The target was prefoldin subunit 6 from the diatom group Bacillariophycidae, and the sequence used may be one domain of the protein. Its binding site combined a hairpin of two strands with the helices alongside it.

Target sequence: MATASAADPNNPGNVLASAVDTEINKFRGLQEKMGRLASDLQIVVGQETENEMVLQELNLQQSDSAVYKQVGPVLIKQNLEEAQETVRKRLEFIASEKKGLEGKIQATEKEGNELALKIQKMQSNLQQTTADAVRAITAEHGGTAR

Starting binder, a 73-residue minibinder: MTDAERLIRRLFRRQAERLLASGELTEEEVERLLEILARQLKKLAEEGEVIVLPGELDGEFADFYVIARRRRR

Structure prediction before any mutation:
């Protein structure tokens, strides 16, 4: 049956088109990953800003101020120096997470750029293969619909 | 309800979400704990100025701080 040949998933045109679709789906996955990483980075930057303000406020306090740490339902008086050190450690943790996210974003961006070039080459090959097949069919039929 | 009290209630409820989901706490118990916390904040506010410093992080650094300054300024 003539339609079986055109529907054969293993003919060269279908194999190439399927490979292009696979790579396009990978690229879309990378774009989605980039969106999630950007969102996570925005959250971490917000956390950084908040904790920087906390440390700045703690650094302004003098001996006449009392600092309390919330532990469950209770406010417990805490030494100012201990509170400052806790917030500094939070900022160190946040900086490490921020650096990690920035690295993942850079790596994902590089991977996406490389994949985009690969897809472009594959799409050019697909267009050429399709054009060549059409010319061959048209030449066999005299270039007119009959 | 003050801005500081509203902030403390929001922060505490975020901390409690895991315990509510696991069944370790009920909504009624969370409200009781919030009342205990709010009373302490109100006591500090009667004696001076109170500043609530949020420090929300996922994980172990989700605590917040309260600064109490006397009204000598």
């Amino acid at each position: 049956m003539a339609t079986a040949s055109a529907a054969d998933p293993n003919n060269p045109g279908n194999v190439l088109a399927s490979a292009v679709d696979t790579e396009i789906n990978k690229f879309r996955g990378l774009q989605e990953k980039m969106g999630r990483l950007a969102s996570d980075l925005q959250i971490v930057v917000g956390q950084e800003t908040e904790n920087e303000m906390v440390l700045q406020e703690l650094n302004l306090q003098q001996s006449d101020s009392a600092v309390y740490k919330q532990v469950g339902p209770v406010l417990i008086k805490q030494n100012l120096e201990e509170a400052q050190e806790t917030v500094r450690k939070r900022l160190e943790f946040i900086a490490s997470e921020k650096k990690g996210l920035e690295g993942k974003i850079q790596a994902t961006e590089k991977e996406g750029n490389e994949l985009a070039l690969k897809i472009q080459k594959m799409q050019s090959n697909l267009q050429q293969t399709t054009a060549d097949a059409v010319r061959a069919i048209t030449a066999e039929h005299g270039g007119t619909a009959r | 309800m003050t801005d500081a009290e509203r902030l403390i209630r929001r922060l505490f409820r975020r901390q409690a979400e895991r315990l509510l989901a696991s069944g370790e706490l009920t909504e009624e118990e969370v409200e009781r704990l919030l009342e205990i916390l709010a009373r302490q904040l109100k006591k500090l506010a009667e004696e001076g100025e109170v500043i609530v410093l949020p420090g929300e992080l996922d994980g172990e650094f989700a605590d917040f701080y309260v600064i109490a300054r006397r009204r000598r300024r």

The starting binder laid its second strand against the target's A66 to Q70, while its second helix covered the target's P73 to L75. Nothing here was made or tested in a lab; all structures and outcomes are computed. Each step changed the best design so far, called the template.

## Step 1: V66I

The binder bearing V66I was predicted to underperform the template by a wide margin. V66, in the binder's second strand, had shared backbone hydrogen bonds with the target's Y68 and rested against its L75. With isoleucine, no reliable complex emerged. Both residues suit strands, so there may simply have been no room for another carbon.

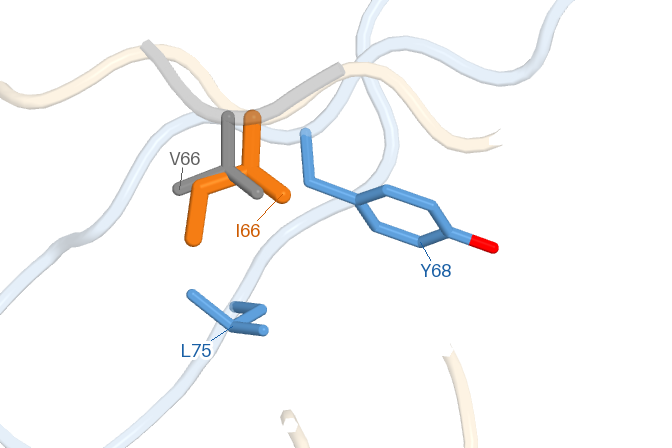
V66I beside the target's Y68 and L75, with the old side chain gray, the new one orange and target residues blue. Dashes in these pictures mark polar contacts in a single prediction; the description keeps to bonds found in a majority of the models.

## Step 2: L37K, Y65R and R73D

Versus the template, the L37K, Y65R and R73D variant was predicted to be a far weaker binder, with no dependable placement. Helical L37 had covered the target's Q70, P73 and L75, and strand residue Y65 its K69, A83 and V87. Loop residue R73 had no regular partner. Charges on those largely nonpolar patches were plausible culprits, though the changes were not separated.

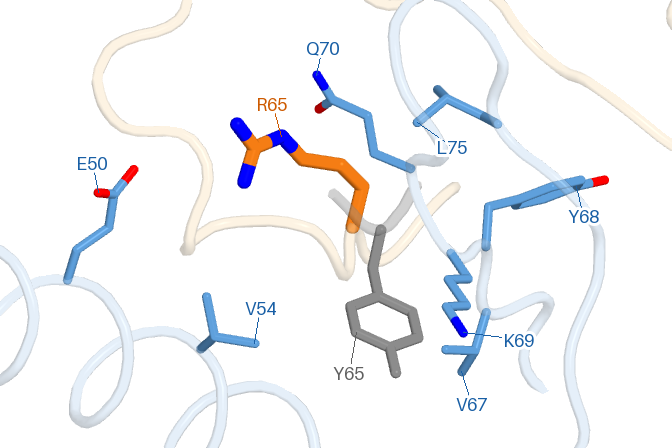
Y65R with the target's V67, Y68, K69 and Q70.

## Step 3: V66K

V66K sharply weakened predicted binding and left the binder's position uncertain. A long, charged side chain replaced the compact valine against the target's L75. Together with isoleucine, this suggested a snug spot that resisted larger residues, charged or not.

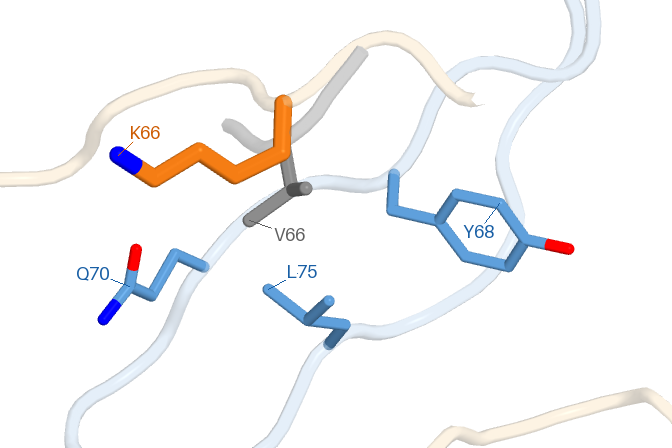
V66K near the target's Y68, Q70 and L75.

## Step 4: L53S and D63W

The binder bearing L53S and D63W fell short of the template in modelling and could not be placed reliably. L53, in the first strand, had lain against the target's V54, E57 and L58, while loop residue D63 had formed a salt bridge with its K69. Serine offers little nonpolar surface and tryptophan has no charge, so either could have hurt.

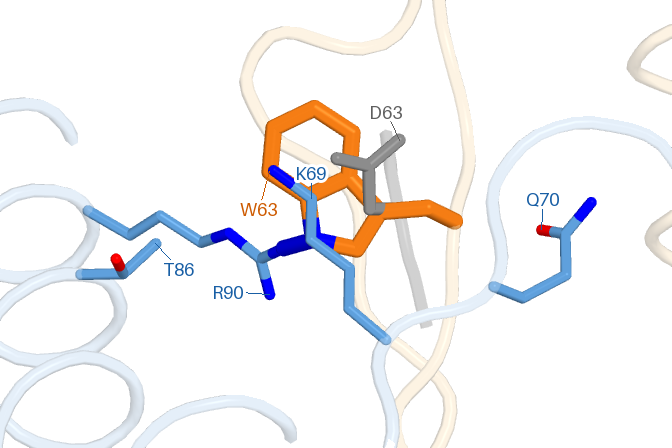
D63W among the target's K69, Q70, T86 and R90.

## Step 5: L37S and D58N

Versus the template, the L37S and D58N variant was the weaker predicted binder, with an unresolved binding position. Loop residue D58 had only grazed the target's Q47, whereas L37 had covered its P73 and L75. Losing the leucine seemed the likelier cause, although neither change was tried alone.

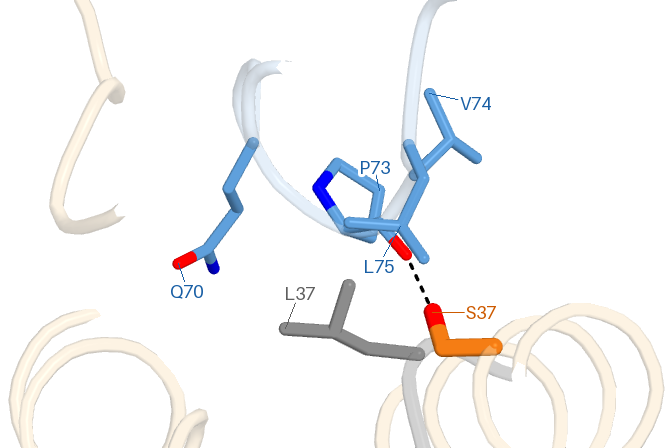
L37S beside the target's Q70, P73, V74 and L75.

## Step 6: L25M and Y65F

L25M with Y65F improved predicted binding, and both entered the template. Loop position 25 had no lasting target contact before or after. F65 kept the tyrosine's contacts with the target's K69, A83 and V87 and added its T86, while the binder's L57 left the target's Q47. A ring without a hydroxyl may have suited this mostly nonpolar patch, but L25M could also have contributed.

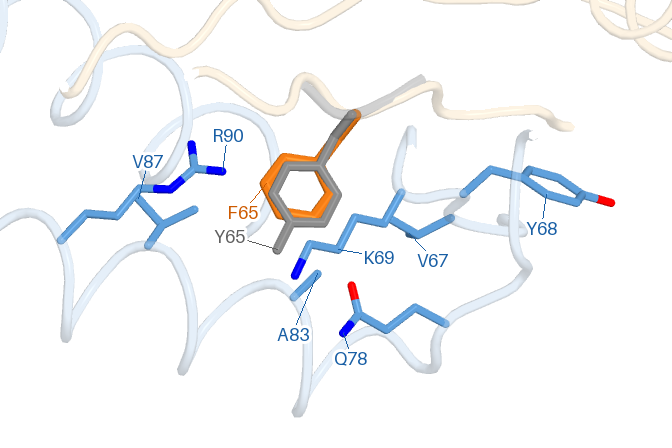
Y65F among the target's K69, A83, V87 and R90.

## Step 7: L44I

The binder bearing L44I was predicted to perform like the template and was not kept. In the second helix, isoleucine preserved the leucine's contact with the target's Y68 and also reached its L75, while the binder's R69 lost the target's S65. Either nonpolar shape apparently served here.

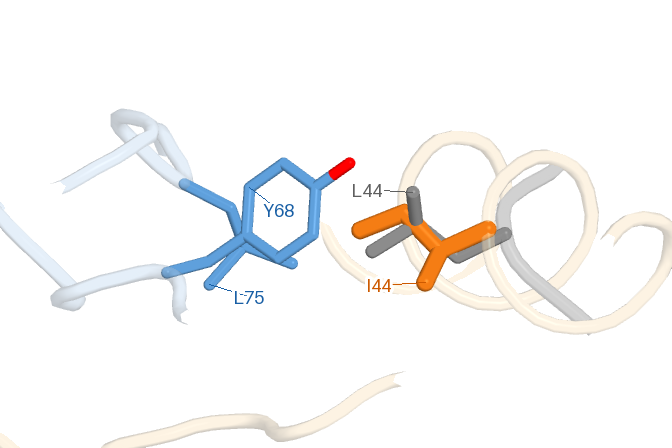
L44I next to the target's Y68 and L75.

## Step 8: F65E

Versus the template, the F65E variant was expected to bind more weakly. Glutamate formed a salt bridge with the target's R90 but gave up the ring's contacts with its K69, A83, T86 and V87. Elsewhere, the binder's L37 regained the target's Q70. The charge pair apparently could not repay the lost packing.

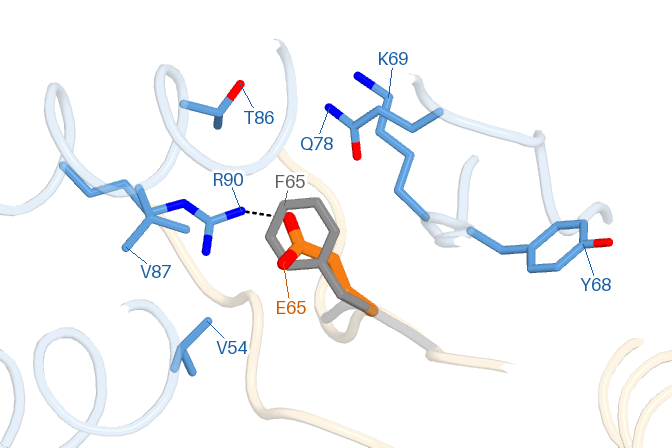
F65E with the target's K69, T86, V87 and R90.

## Step 9: L44P, E56R and R69Q

L44P, E56R and R69Q together greatly weakened computed binding, leaving no credible complex. L44 had touched the target's Y68, the backbone of loop residue E56 had hydrogen-bonded to its N51, and strand residue R69 had met its S65. Proline disrupts helices, making L44P a natural but unproven suspect.

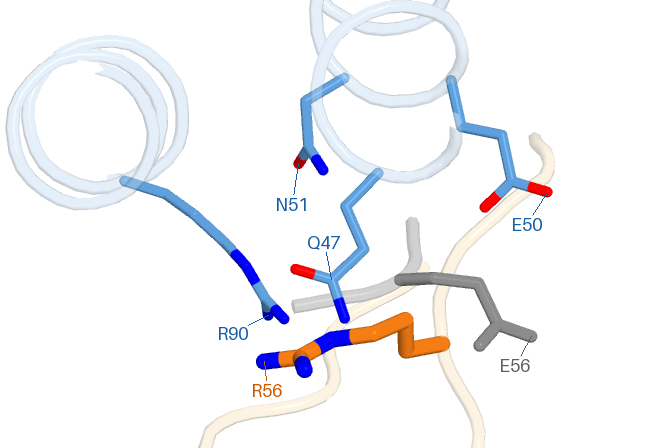
E56R near the target's Q47, E50, N51 and R90.

## Step 10: I51S and L53V

The binder bearing I51S and L53V underperformed the template in the predictions. Both changes shortened first-strand side chains. S51 lost the isoleucine's faint contact with the target's E57, and V53 kept the target's V54 but no longer reached its E57 or L58. The binder's P54 also left the target's E50, although its D63 gained a salt bridge with the target's R90. As in step 4, leucine's reach may have been missed.

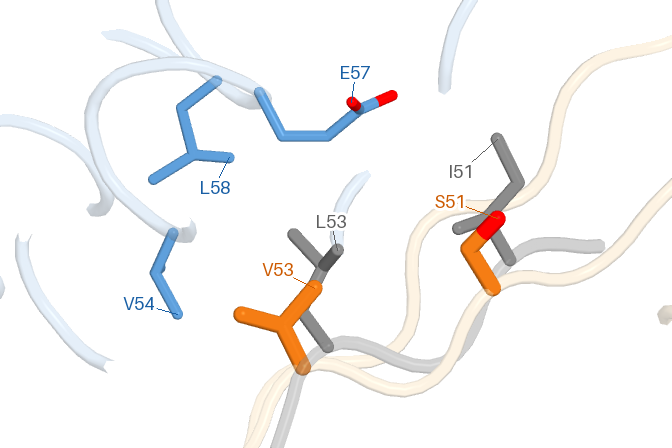
L53V and I51S facing the target's V54, E57 and L58.

## Step 11: F65P

Versus the template, the F65P variant was modelled as a much weaker binder, with no settled position. Proline removed the ring that had touched the target's K69, A83, T86 and V87. Lacking a backbone NH, it may also have distorted the strand that paired with the target.

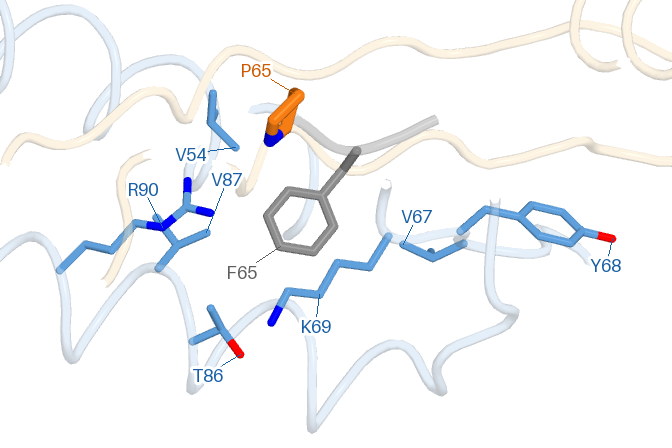
F65P, laid onto the template's pose, with the target's K69, T86, V87 and R90.

## Step 12: I36V, Q40M and D63Y

I36V, Q40M and D63Y severely weakened predicted binding and gave no trustworthy complex. In the second helix, I36 had brushed the target's P73, while Q40 had hydrogen-bonded to the backbone of its P73 and L75. Methionine cannot replace an amide's bonds. Tyrosine also removed D63's negative charge beside the target's K69, so the cause remained ambiguous.

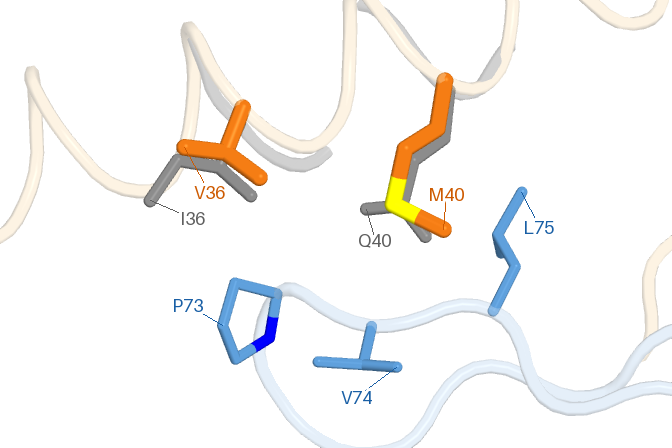
Q40M and I36V beside the target's P73, V74 and L75.

## Step 13: Q40I and P54K

The binder bearing Q40I and P54K was predicted to trail the template badly, and its placement was doubtful. Loop residue P54 had leaned on the target's E50. Isoleucine, like methionine, could not supply Q40's hydrogen bonds to the target's backbone. Both results pointed toward the glutamine mattering, though neither isolated it.

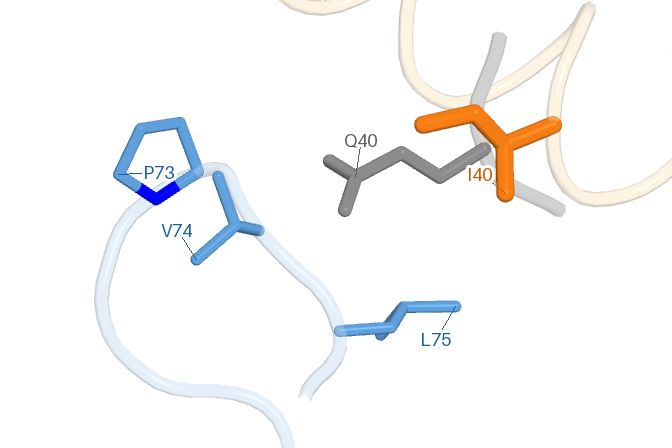
Q40I against the target's P73, V74 and L75.

## Step 14: P54A, D58H and F61Y

Versus the template, the P54A, D58H and F61Y variant was the stronger predicted binder, and all three loop changes were carried forward. Where D58 had skimmed the target's Q47, H58 bonded to it through its backbone and touched the target's V44 and E97. A54 only grazed the target's E50 and V54, and position 61 had no lasting contact either way. The binder's E56 gained a backbone hydrogen bond to the target's E50. The loop may have seated better, with credit belonging to the set.

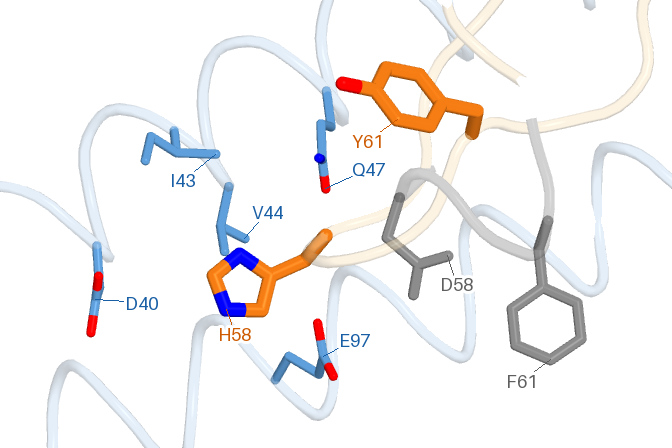
D58H and F61Y, with the old binder laid onto the new pose, and the target's V44, Q47 and E97.

## Step 15: L57M

L57M had essentially no effect on predicted binding, so leucine stayed. This loop residue traded contact with the target's I94 for its R90 and F93, while the binder's H58 lost the target's E97. One patch of packing seemingly substituted for another.

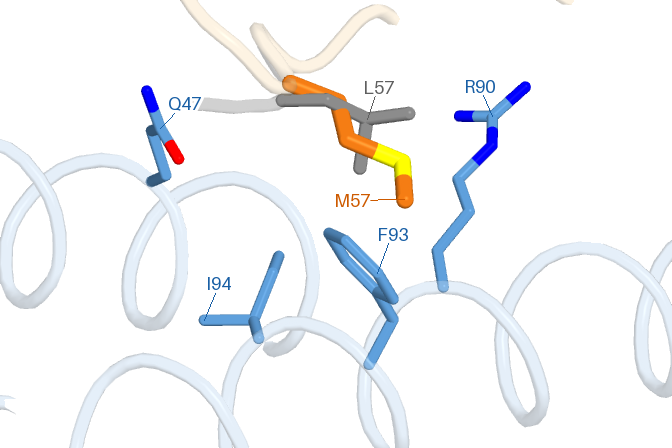
L57M near the target's R90, F93 and I94.

## Step 16: R70P

The binder bearing R70P outperformed the template in modelling and replaced it. Just past the second strand, arginine had found no regular partner, whereas proline settled against the target's D64. The binder's H58 lost its links to the target's Q47 and E97, so contacts alone did not explain the gain. Proline may have steadied the strand's exit.

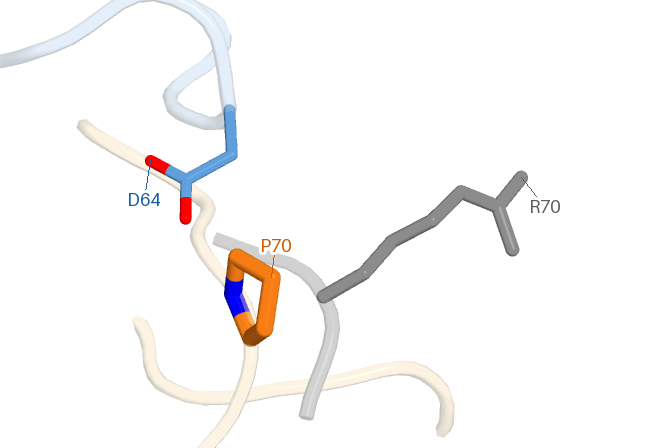
R70P beside the target's D64.

## Step 17: I51W, E56K and A62G

Versus the template, the I51W, E56K and A62G variant was expected to be the weaker binder. Bulky W51 merely brushed the target's E57 and Q61. K56 kept the backbone bonds to the target's E50 and N51 and removed the like charge near E50, but lost the target's Q47. Loop residue G62 lost alanine's light touch on the target's R90, while the binder's F65 gained the target's V67. These small shifts offered no clear explanation.

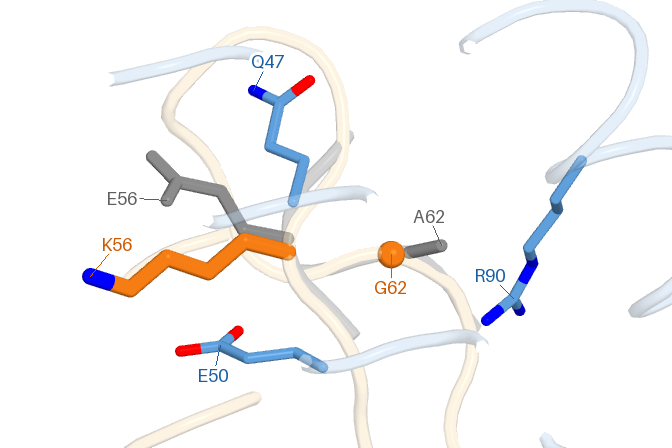
E56K and A62G with the target's Q47, E50 and R90.

## What this target wants

The best design came from step 16 and carried L25M, P54A, D58H, F61Y, Y65F and R70P. Its predicted binding was far better than the starting binder's, and its interface was modelled with confidence.

Final binder: MTDAERLIRRLFRRQAERLLASGEMTEEEVERLLEILARQLKKLAEEGEVIVLAGELHGEYADFFVIARPRRR

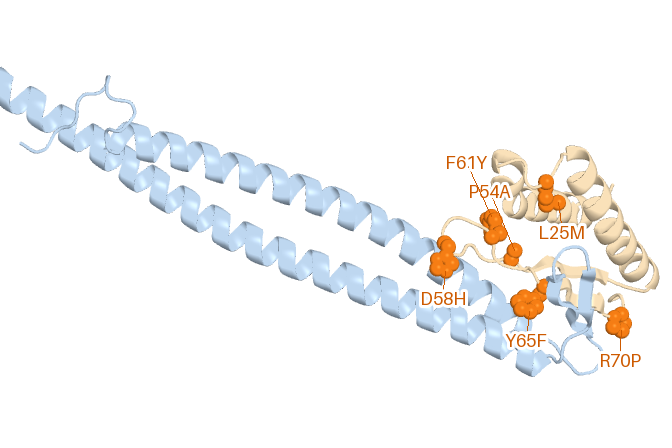
The final complex, with the target pale blue, the binder pale orange and side chains that differ from the start as orange spheres.

The predictions favored an intact strand pairing, with the binder's F64, V66 and A68 bonding to the backbone of the target's Q70, Y68 and A66. Along that strand, they preferred an aromatic ring at binder position 65, over the target's A83, T86 and V87, and a compact valine at 66. Proline was favored just beyond it, at 70.

Less directly, they supported the binder's Q40 for hydrogen bonds to the hairpin backbone, L37 over the target's P73 and L75, and L53 against the target's helix. Binder position 44 accepted leucine or isoleucine, and 57 leucine or methionine. The loop did well with A54, H58 and Y61 together.

The predictions argued against enlarging the binder's V66, putting a charge or proline at 65, and, more tentatively, shortening L37 or L53, making Q40 nonpolar or replacing D63 with an aromatic residue.